# Designing a minibinder against thioredoxin

The target is thioredoxin from unclassified Bacteroidota.

Target sequence: MEVISLTESTFDDNIKSGIVLVDFWAKWCMPCRIQSPIIEKVSTEMVGKASVFKLDIDKNPSIADRFNIQSIPTIIIFKDGKPIGQFVGITEKADIVSAIEKLSSNKLL

Starting binder, the first baseline: GLSVRERIRRARRLIDALEENDEDFRASPLMRMLVRDFRSFVRDPSLYSDEEAREYLDATLDKLRRYIRRRAAR

Here is the predicted structure of the unmutated complex.
């Protein structure tokens, strides 16, 4: 599943509801090359449970500044627009999936 | 096109000059990460294909050149 890139203009609308994961990255970031295929697998596995996006911090500096991104790759997980979790550095699929599944198991109607 | 070796030389020269002469560059967490990753890469660039090395080095050079342009425009 190809991961959609967010921009400064699309960011808020896409994080405001549900469980949303955003991968912050840049082209000069060698560890981001390792993280990217992991994020694609997470996106495919989490269809129906979470939305998965990426954000290029060089093209979207205002978003990176808003979340004080000081190291990449960084993953932020949002619930209904609020940041509720963060991973800094290369993060394994199992850890990401576990975090999302814990959040998605909330069964309030 | 530039060889991988020439790309390394150019990036090293820019980084060395910026680290010596630009306090904001030295203080930037993201630029410190860029430098750390570059230093790690040059210790053994043979771990990467030529295509991977060129793409990484071109992205690194582009970021450094954009940084320099922003500083010059101030």
């Amino acid at each position: 599943m190809e991961v959609i890139s967010l921009t400064e203009s699309t960011f808020d609308d896409n994080i405001k509801s549900g469980i949303v994961l955003v991968d912050f990255w840049a082209k000069w970031c060698m560890p981001c090359r390792i993280q990217s295929p992991i994020i694609e697998k997470v996106s495919t596995e989490m269809v129906g449970k979470a939305s998965v996006f990426k954000l290029d911090i060089d093209k979207n500096p205002s978003i990176a500044d808003r979340f004080n991104i000081q190291s990449i790759p960084t993953i932020i997980i949002f619930k209904d627009g609020k940041p509720i979790g963060q991973f800094v550095g290369i993060t394994e699929k199992a850890d990401i999936v576990s975090a999302i599944e814990k959040l998605s198991s909330n069964k309030l109607l | 096109g530039l060889s991988v070796r020439e790309r390394i030389r150019r990036a090293r020269r820019l980084i060395d000059a910026l680290e010596e002469n630009d306090e904001d560059f030295r203080a930037s967490p993201l630029m410190r990460m860029l430098v750390r990753d570059f230093r790690s890469f040059v210790r053994d660039p043979s771990l990467y294909s030529d295509e991977e090395a060129r793409e990484y080095l071109d992205a690194t050079l582009d970021k450094l050149r954009r940084y320099i342009r922003r500083r010059a425009a101030r």

All structures and binding effects described here are computed, not measured.

## 1. What does A59E+K63W do?

A59E+K63W ranks far lower than the baseline. In the starting binder, A59 rests against the target's K27 and W28, while K63, also on helix 4, touches target W28 and forms a salt bridge with D58. The variant cannot be placed reliably on the target. Larger side chains may crowd W28, but neither change can be blamed alone.

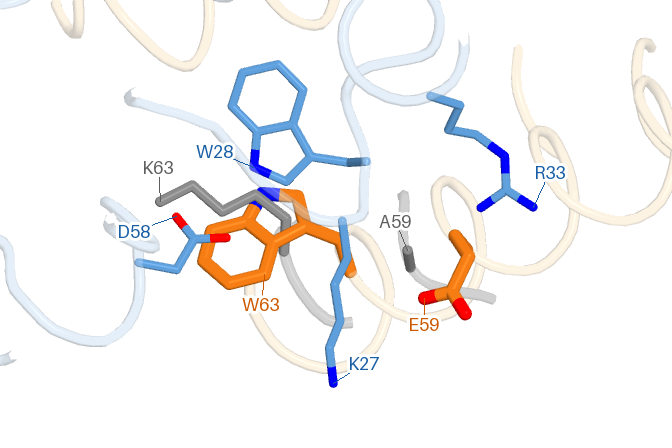
K63W and A59E, with old side chains in gray, new ones in orange and target K27, W28, R33 and D58 in blue. Only one of the repeated predictions is pictured each time, with dashes for its possible hydrogen bonds; the description keeps to bonds found in a majority of the models.

## 2. How does L34H+K63R fare?

Predicted affinity is much lower with L34H+K63R. Binder L34, on helix 3, and K63 both touch target W28 in the baseline, and the variant has no dependable binding position. Since arginine keeps the positive charge, the polar histidine is a plausible cause, though it is not tested separately.

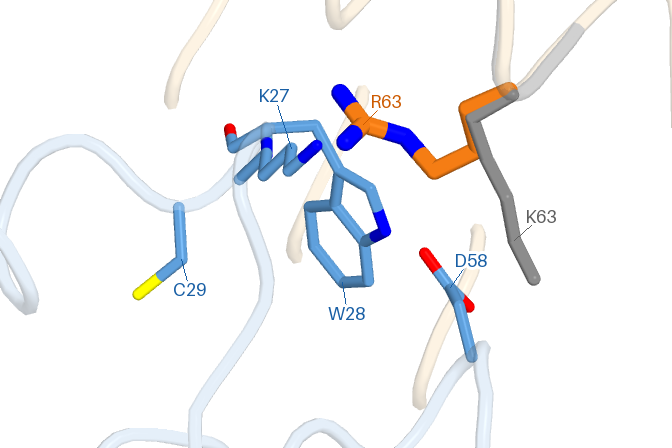
K63R, overlaid on the earlier design's pose, with target K27, W28, C29 and D58.

## 3. What happens with L30H?

L30H makes a far poorer predicted binder. The leucine, on helix 3, nestles among the target's W28, I57, Q70 and S71, and with histidine no convincing complex emerges. This partly hydrophobic patch probably suits an aliphatic side chain better than a polar ring.

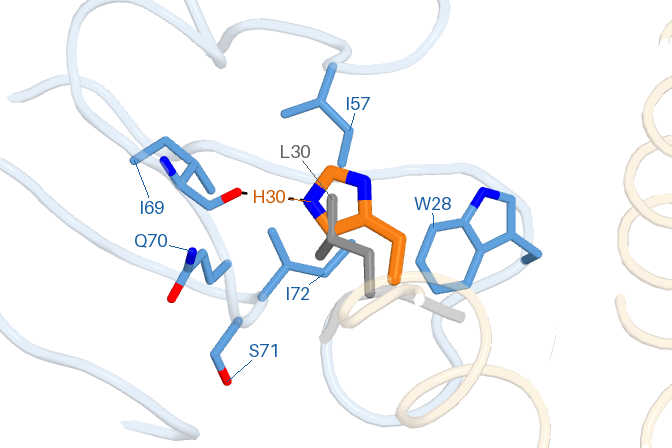
L30H among target W28, I57 and I69 to I72.

## 4. How does L34F+K63S compare?

L34F+K63S ranks about level with the baseline, which stays. Binder F34 touches target W28 as the leucine does, and S63 replaces the salt bridge to target D58 with a hydrogen bond. Binder residues 30 and 63 lose contact with target W28, while L30 and R70 reach target I69 and P61, respectively. The salt bridge may be dispensable, or the gains may offset its loss.

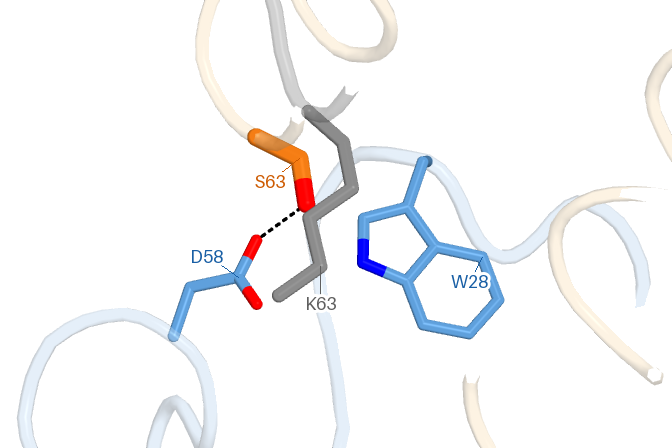
K63S beside target W28 and D58.

## 5. What does M31F+Y56V do?

M31F+Y56V is predicted to bind better and becomes the baseline. On helix 4, the tyrosine lies against target W28 and M30, whereas the valine meets W28 and R33. A compact hydrophobic side chain may let the helix sit more comfortably. Binder residue 31 has no lasting target contact in either form, but it could contribute indirectly.

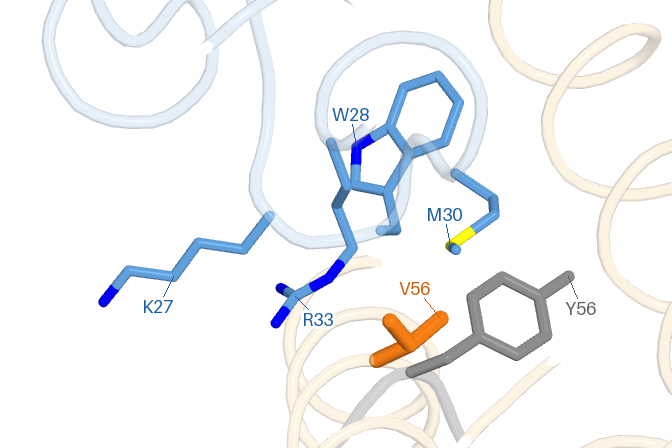
Y56V with target K27, W28, M30 and R33.

## 6. How does L30H+A59R fare?

L30H+A59R is far inferior by the score. In the baseline, binder L30 touches target W28, I57, Q70 and S71, and binder A59 touches K27 and W28. The variant's placement is too uncertain to assign contacts. Round 3 suggests that L30H could explain the drop by itself, so little is learned about A59R.

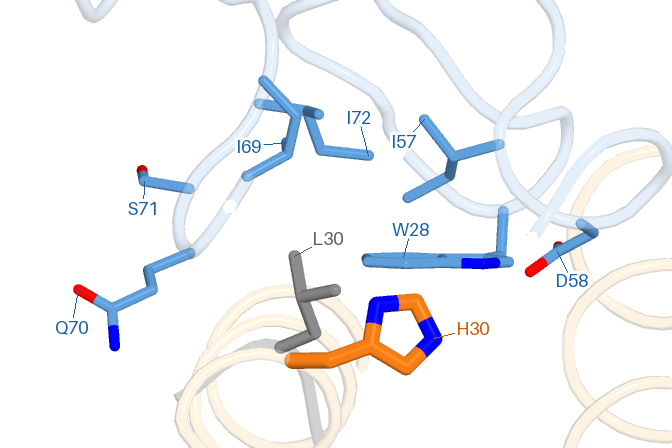
L30H, overlaid on the earlier design's pose, with target W28, I57, D58 and I69 to I72.

## 7. What happens with D37N?

Predicted affinity is higher with D37N, and the change is kept. The aspartate on helix 3 only grazes target W28 to P31, while the asparagine settles against W28 and C29. A short, neutral amide probably costs less to bury on this uncharged stretch than a carboxylate does.

Nearby contacts shift too. Binder M33 gains target I57, I69 and Q70, while binder P29 leaves Q70 and L30 leaves Q70 and S71.

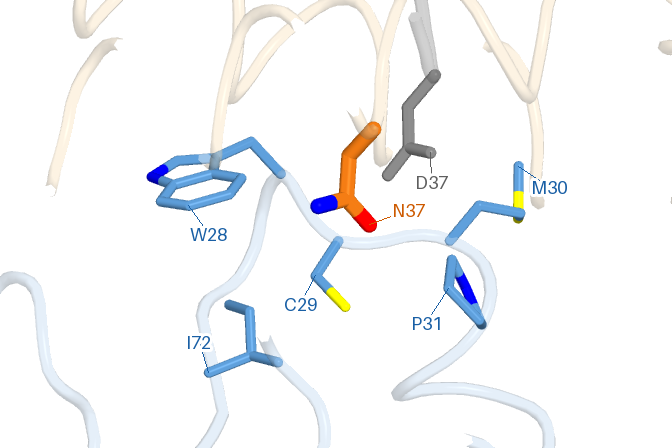
D37N beside target W28 to P31 and I72.

## 8. How does P29T+E52L compare?

P29T+E52L ranks higher, giving a new baseline. Binder P29 only brushes target I69 and Q70, but T29 rests against Q70. On helix 4, L52 keeps the glutamate's contact with target M30 and adds R33. Leucine plausibly suits the methionine and the hydrocarbon stem of the arginine, though either change may supply the gain.

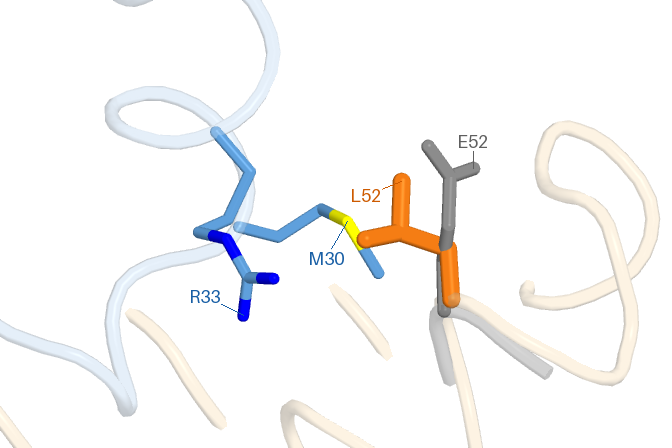
E52L with target M30 and R33.

## 9. What does L30K+E55R do?

L30K+E55R is predicted to bind much worse. Binder K30 forms a salt bridge with target D58 but gives up the leucine's contacts with W28 and I57. Binder E55 pairs with target R33, and R55 turns that pair into two neighboring positive charges. The new bridge, along with a new contact between binder N37 and target P31, apparently cannot make up for these losses.

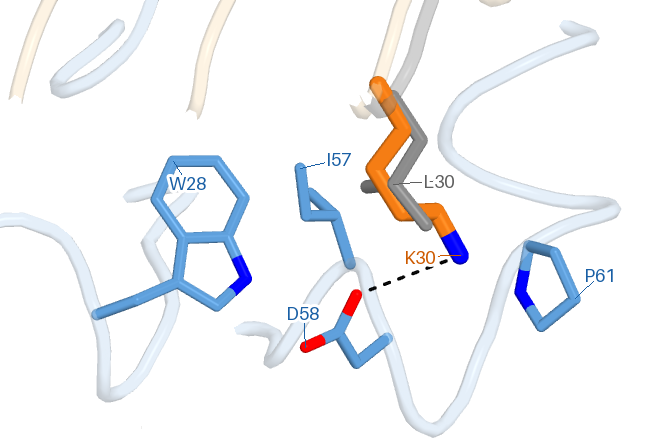
L30K with target W28, I57, D58 and P61.

## 10. How does N37Q+V56I fare?

By the score, N37Q+V56I is far inferior. Binder Q37 keeps target W28 and C29, adds P31 and hydrogen-bonds to the backbone of I72. Binder I56 keeps target W28 and M30 and adds R33. Only the contact between binder Y48 and target I34 disappears, so the contacts do not explain the large drop.

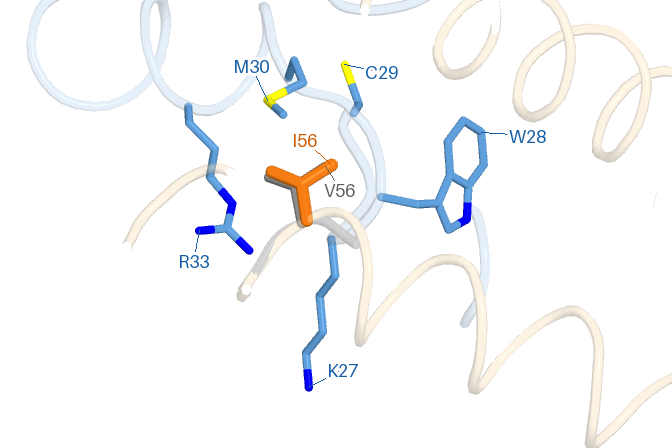
V56I near target K27 to M30 and R33.

## 11. What happens with L34I+L52R+E55R?

L34I+L52R+E55R ranks far lower. The binder's new I34 still touches target W28, but R52 keeps only M30, and R55 again replaces the salt bridge to target R33 with a like charge. Binder L30, M33 and K63 also lose target I57, I72 and W28, respectively. Repulsion near R33 is a likely contributor, although no change is isolated.

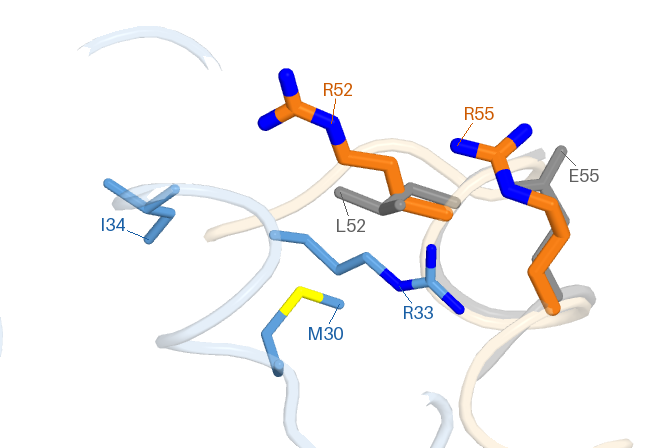
L52R and E55R with target M30, R33 and I34.

## 12. How does L34F+R36K+V56Q compare?

L34F+R36K+V56Q is a much poorer predicted binder. Binder F34 stays on target W28, and K36 loses the arginine's faint contact with target Q70. Binder Q56 touches target M30 and R33 and hydrogen-bonds to the K27 backbone, but leaves W28. Binder M33 and Y48 lose target I72 and I34, respectively. Because L34F appears tolerated in round 4, the polar glutamine is a likelier cause.

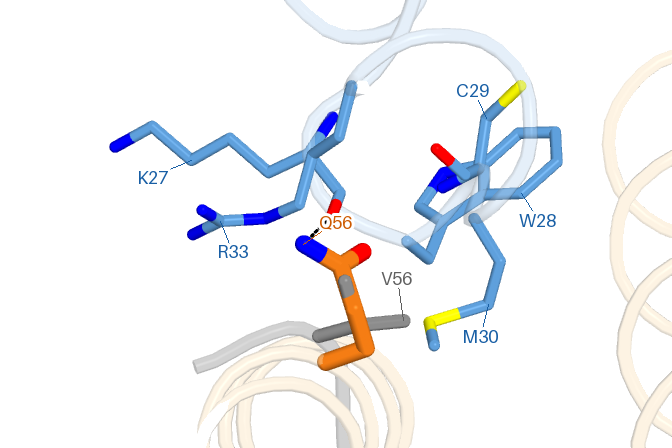
V56Q near target K27 to M30 and R33.

## 13. What does T29A+V56I do?

Predicted affinity is lower with T29A+V56I. Binder A29 hardly reaches target Q70, on which the threonine rests. Binder I56 again adds target R33, and N37 gains a hydrogen bond to the target's M30 backbone. Both this round and round 10 include V56I, hinting that even one extra carbon fits poorly, but the reduced Q70 contact may also matter.

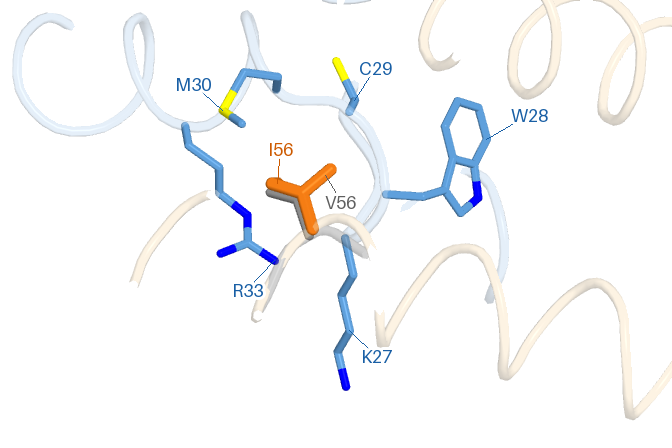
V56I with target K27 to M30 and R33.

## 14. How does R43A+E55D fare?

R43A+E55D leaves predicted affinity essentially unchanged and is not kept. Binder residue 43 makes no persistent target contact before or after. Binder D55 preserves the salt bridge to target R33, which V56 now touches as well. The negative charge at position 55 seems to matter more than side-chain length.

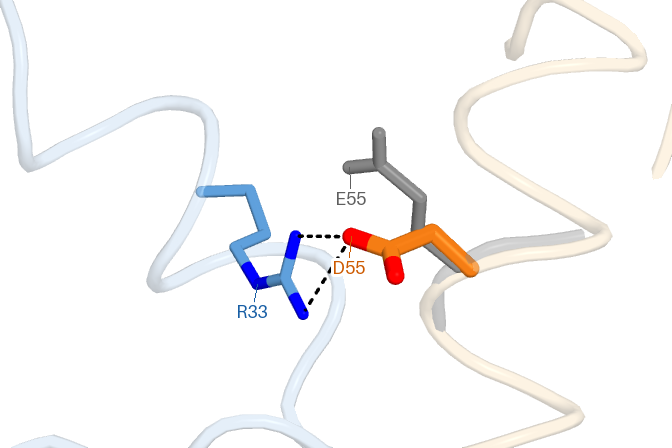
E55D beside target R33.

## 15. What happens with Y48W+V56W?

Y48W+V56W is predicted to bind far worse. In the binder's loop, W48 touches target M30 and I34 just as the tyrosine does. Binder W56 adds target C29 and a hydrogen bond to the W28 backbone. Along helix 3, however, T29, L30 and N37 lose target Q70, I57 and W28, respectively, suggesting that the added bulk pries this helix away.

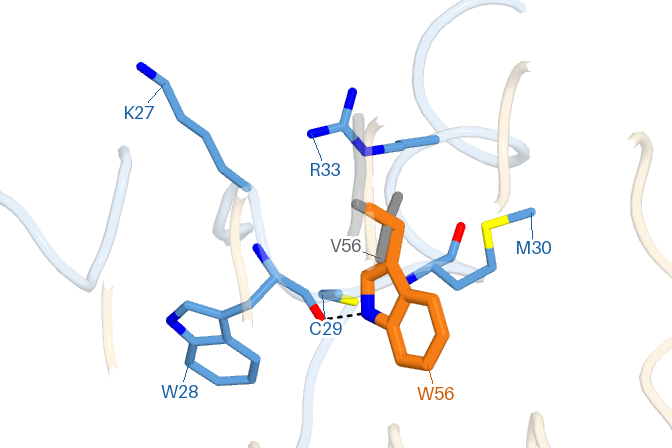
V56W near target K27 to M30 and R33.

## 16. How does R70E compare?

R70E ranks about the same, so the baseline stands. Neither side chain at this helix 4 position stays in touch with the target, which probably explains why reversing the charge matters so little.

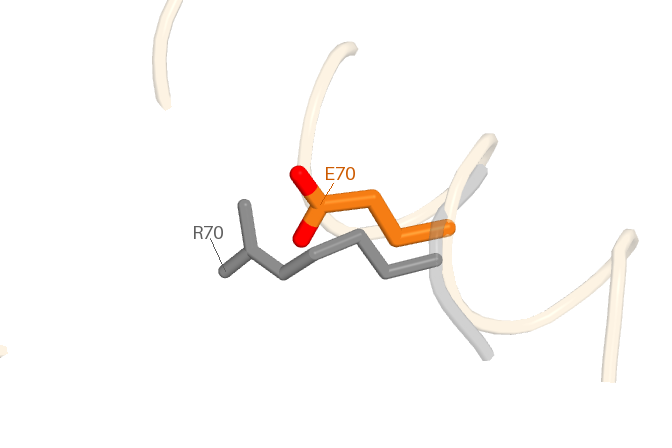
R70E, with no target residue close enough to be drawn.

## 17. What does V56N+A59R do?

V56N+A59R gives much lower predicted affinity. Binder N56 keeps target M30 but loses W28, while R59 retains the alanine's contacts with target K27 and W28. Binder T29 also slips off target Q70. As in round 12, a polar residue at position 56 seems a poor partner for the tryptophan, though the arginine's size or charge may contribute.

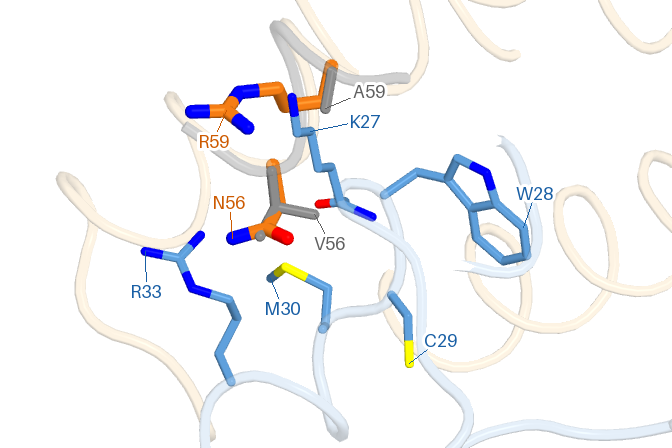
V56N and A59R with target K27 to M30 and R33.

## 18. How does F41L+L47R+E55D fare?

F41L+L47R+E55D is superior by the score and becomes the baseline. Binder L41 touches target M30 as the phenylalanine does, and loop residue 47 has no lasting target contact in either form. Binder D55 keeps the bridge to target R33, and V56 gains a contact there. Round 14 shows the same R33 contacts without a gain, which points toward F41L or L47R, but the contacts do not reveal why.

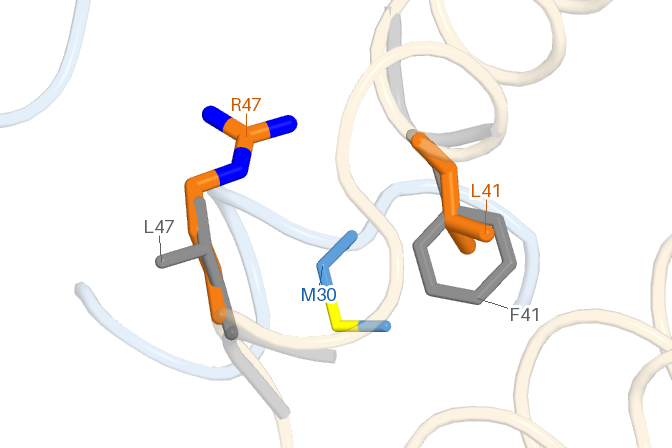
F41L and L47R with target M30.

## The final design

The best design overall comes from round 18 and ranks far higher than the start, with a confidently predicted interface. It carries P29T+M31F+D37N+F41L+L47R+E52L+E55D+Y56V.

Final sequence: GLSVRERIRRARRLIDALEENDEDFRASTLFRMLVRNFRSLVRDPSRYSDELARDVLDATLDKLRRYIRRRAAR

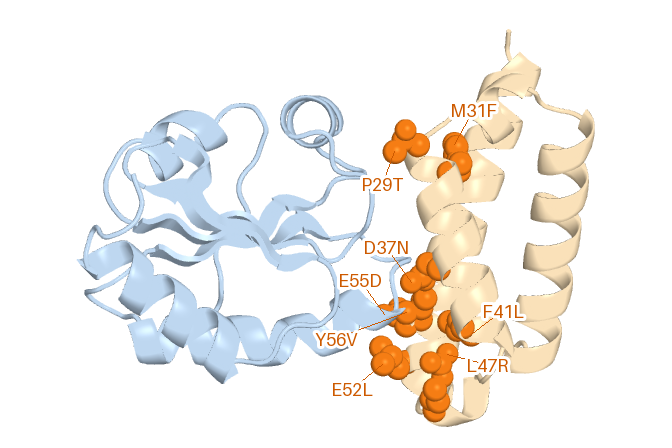
The final complex, with the target in pale blue, the binder in pale orange and side chains that differ from the start as orange spheres.

## What this target wants from a binder

The predictions favor a mostly hydrophobic surface around target W28, supplied by binder L30, M33, L34, N37, V56, A59 and K63. Single changes give the clearest evidence, favoring leucine over histidine at position 30 and neutral asparagine over aspartate at 37. Combined changes suggest compact, nonpolar valine at 56 and a hydrophobic residue at 34, and give no reason to enlarge A59.

Target M30 anchors a second patch, covered by binder L41, Y48, L52 and V56. Beside it, the predictions favor an acidic residue at binder position 55 to pair with target R33. Elsewhere, binder T29 rests on target Q70, R36 hydrogen-bonds to that residue's backbone, and K63 pairs with target D58, although serine at 63 appears tolerated alongside L34F.

The predictions argue against polar or charged residues at binder position 30, polar or larger residues at 56, and positive charge facing target R33. An extra hydrogen bond or salt bridge is not enough to justify a change, since several variants gain one, lose nonpolar contacts and rank far lower.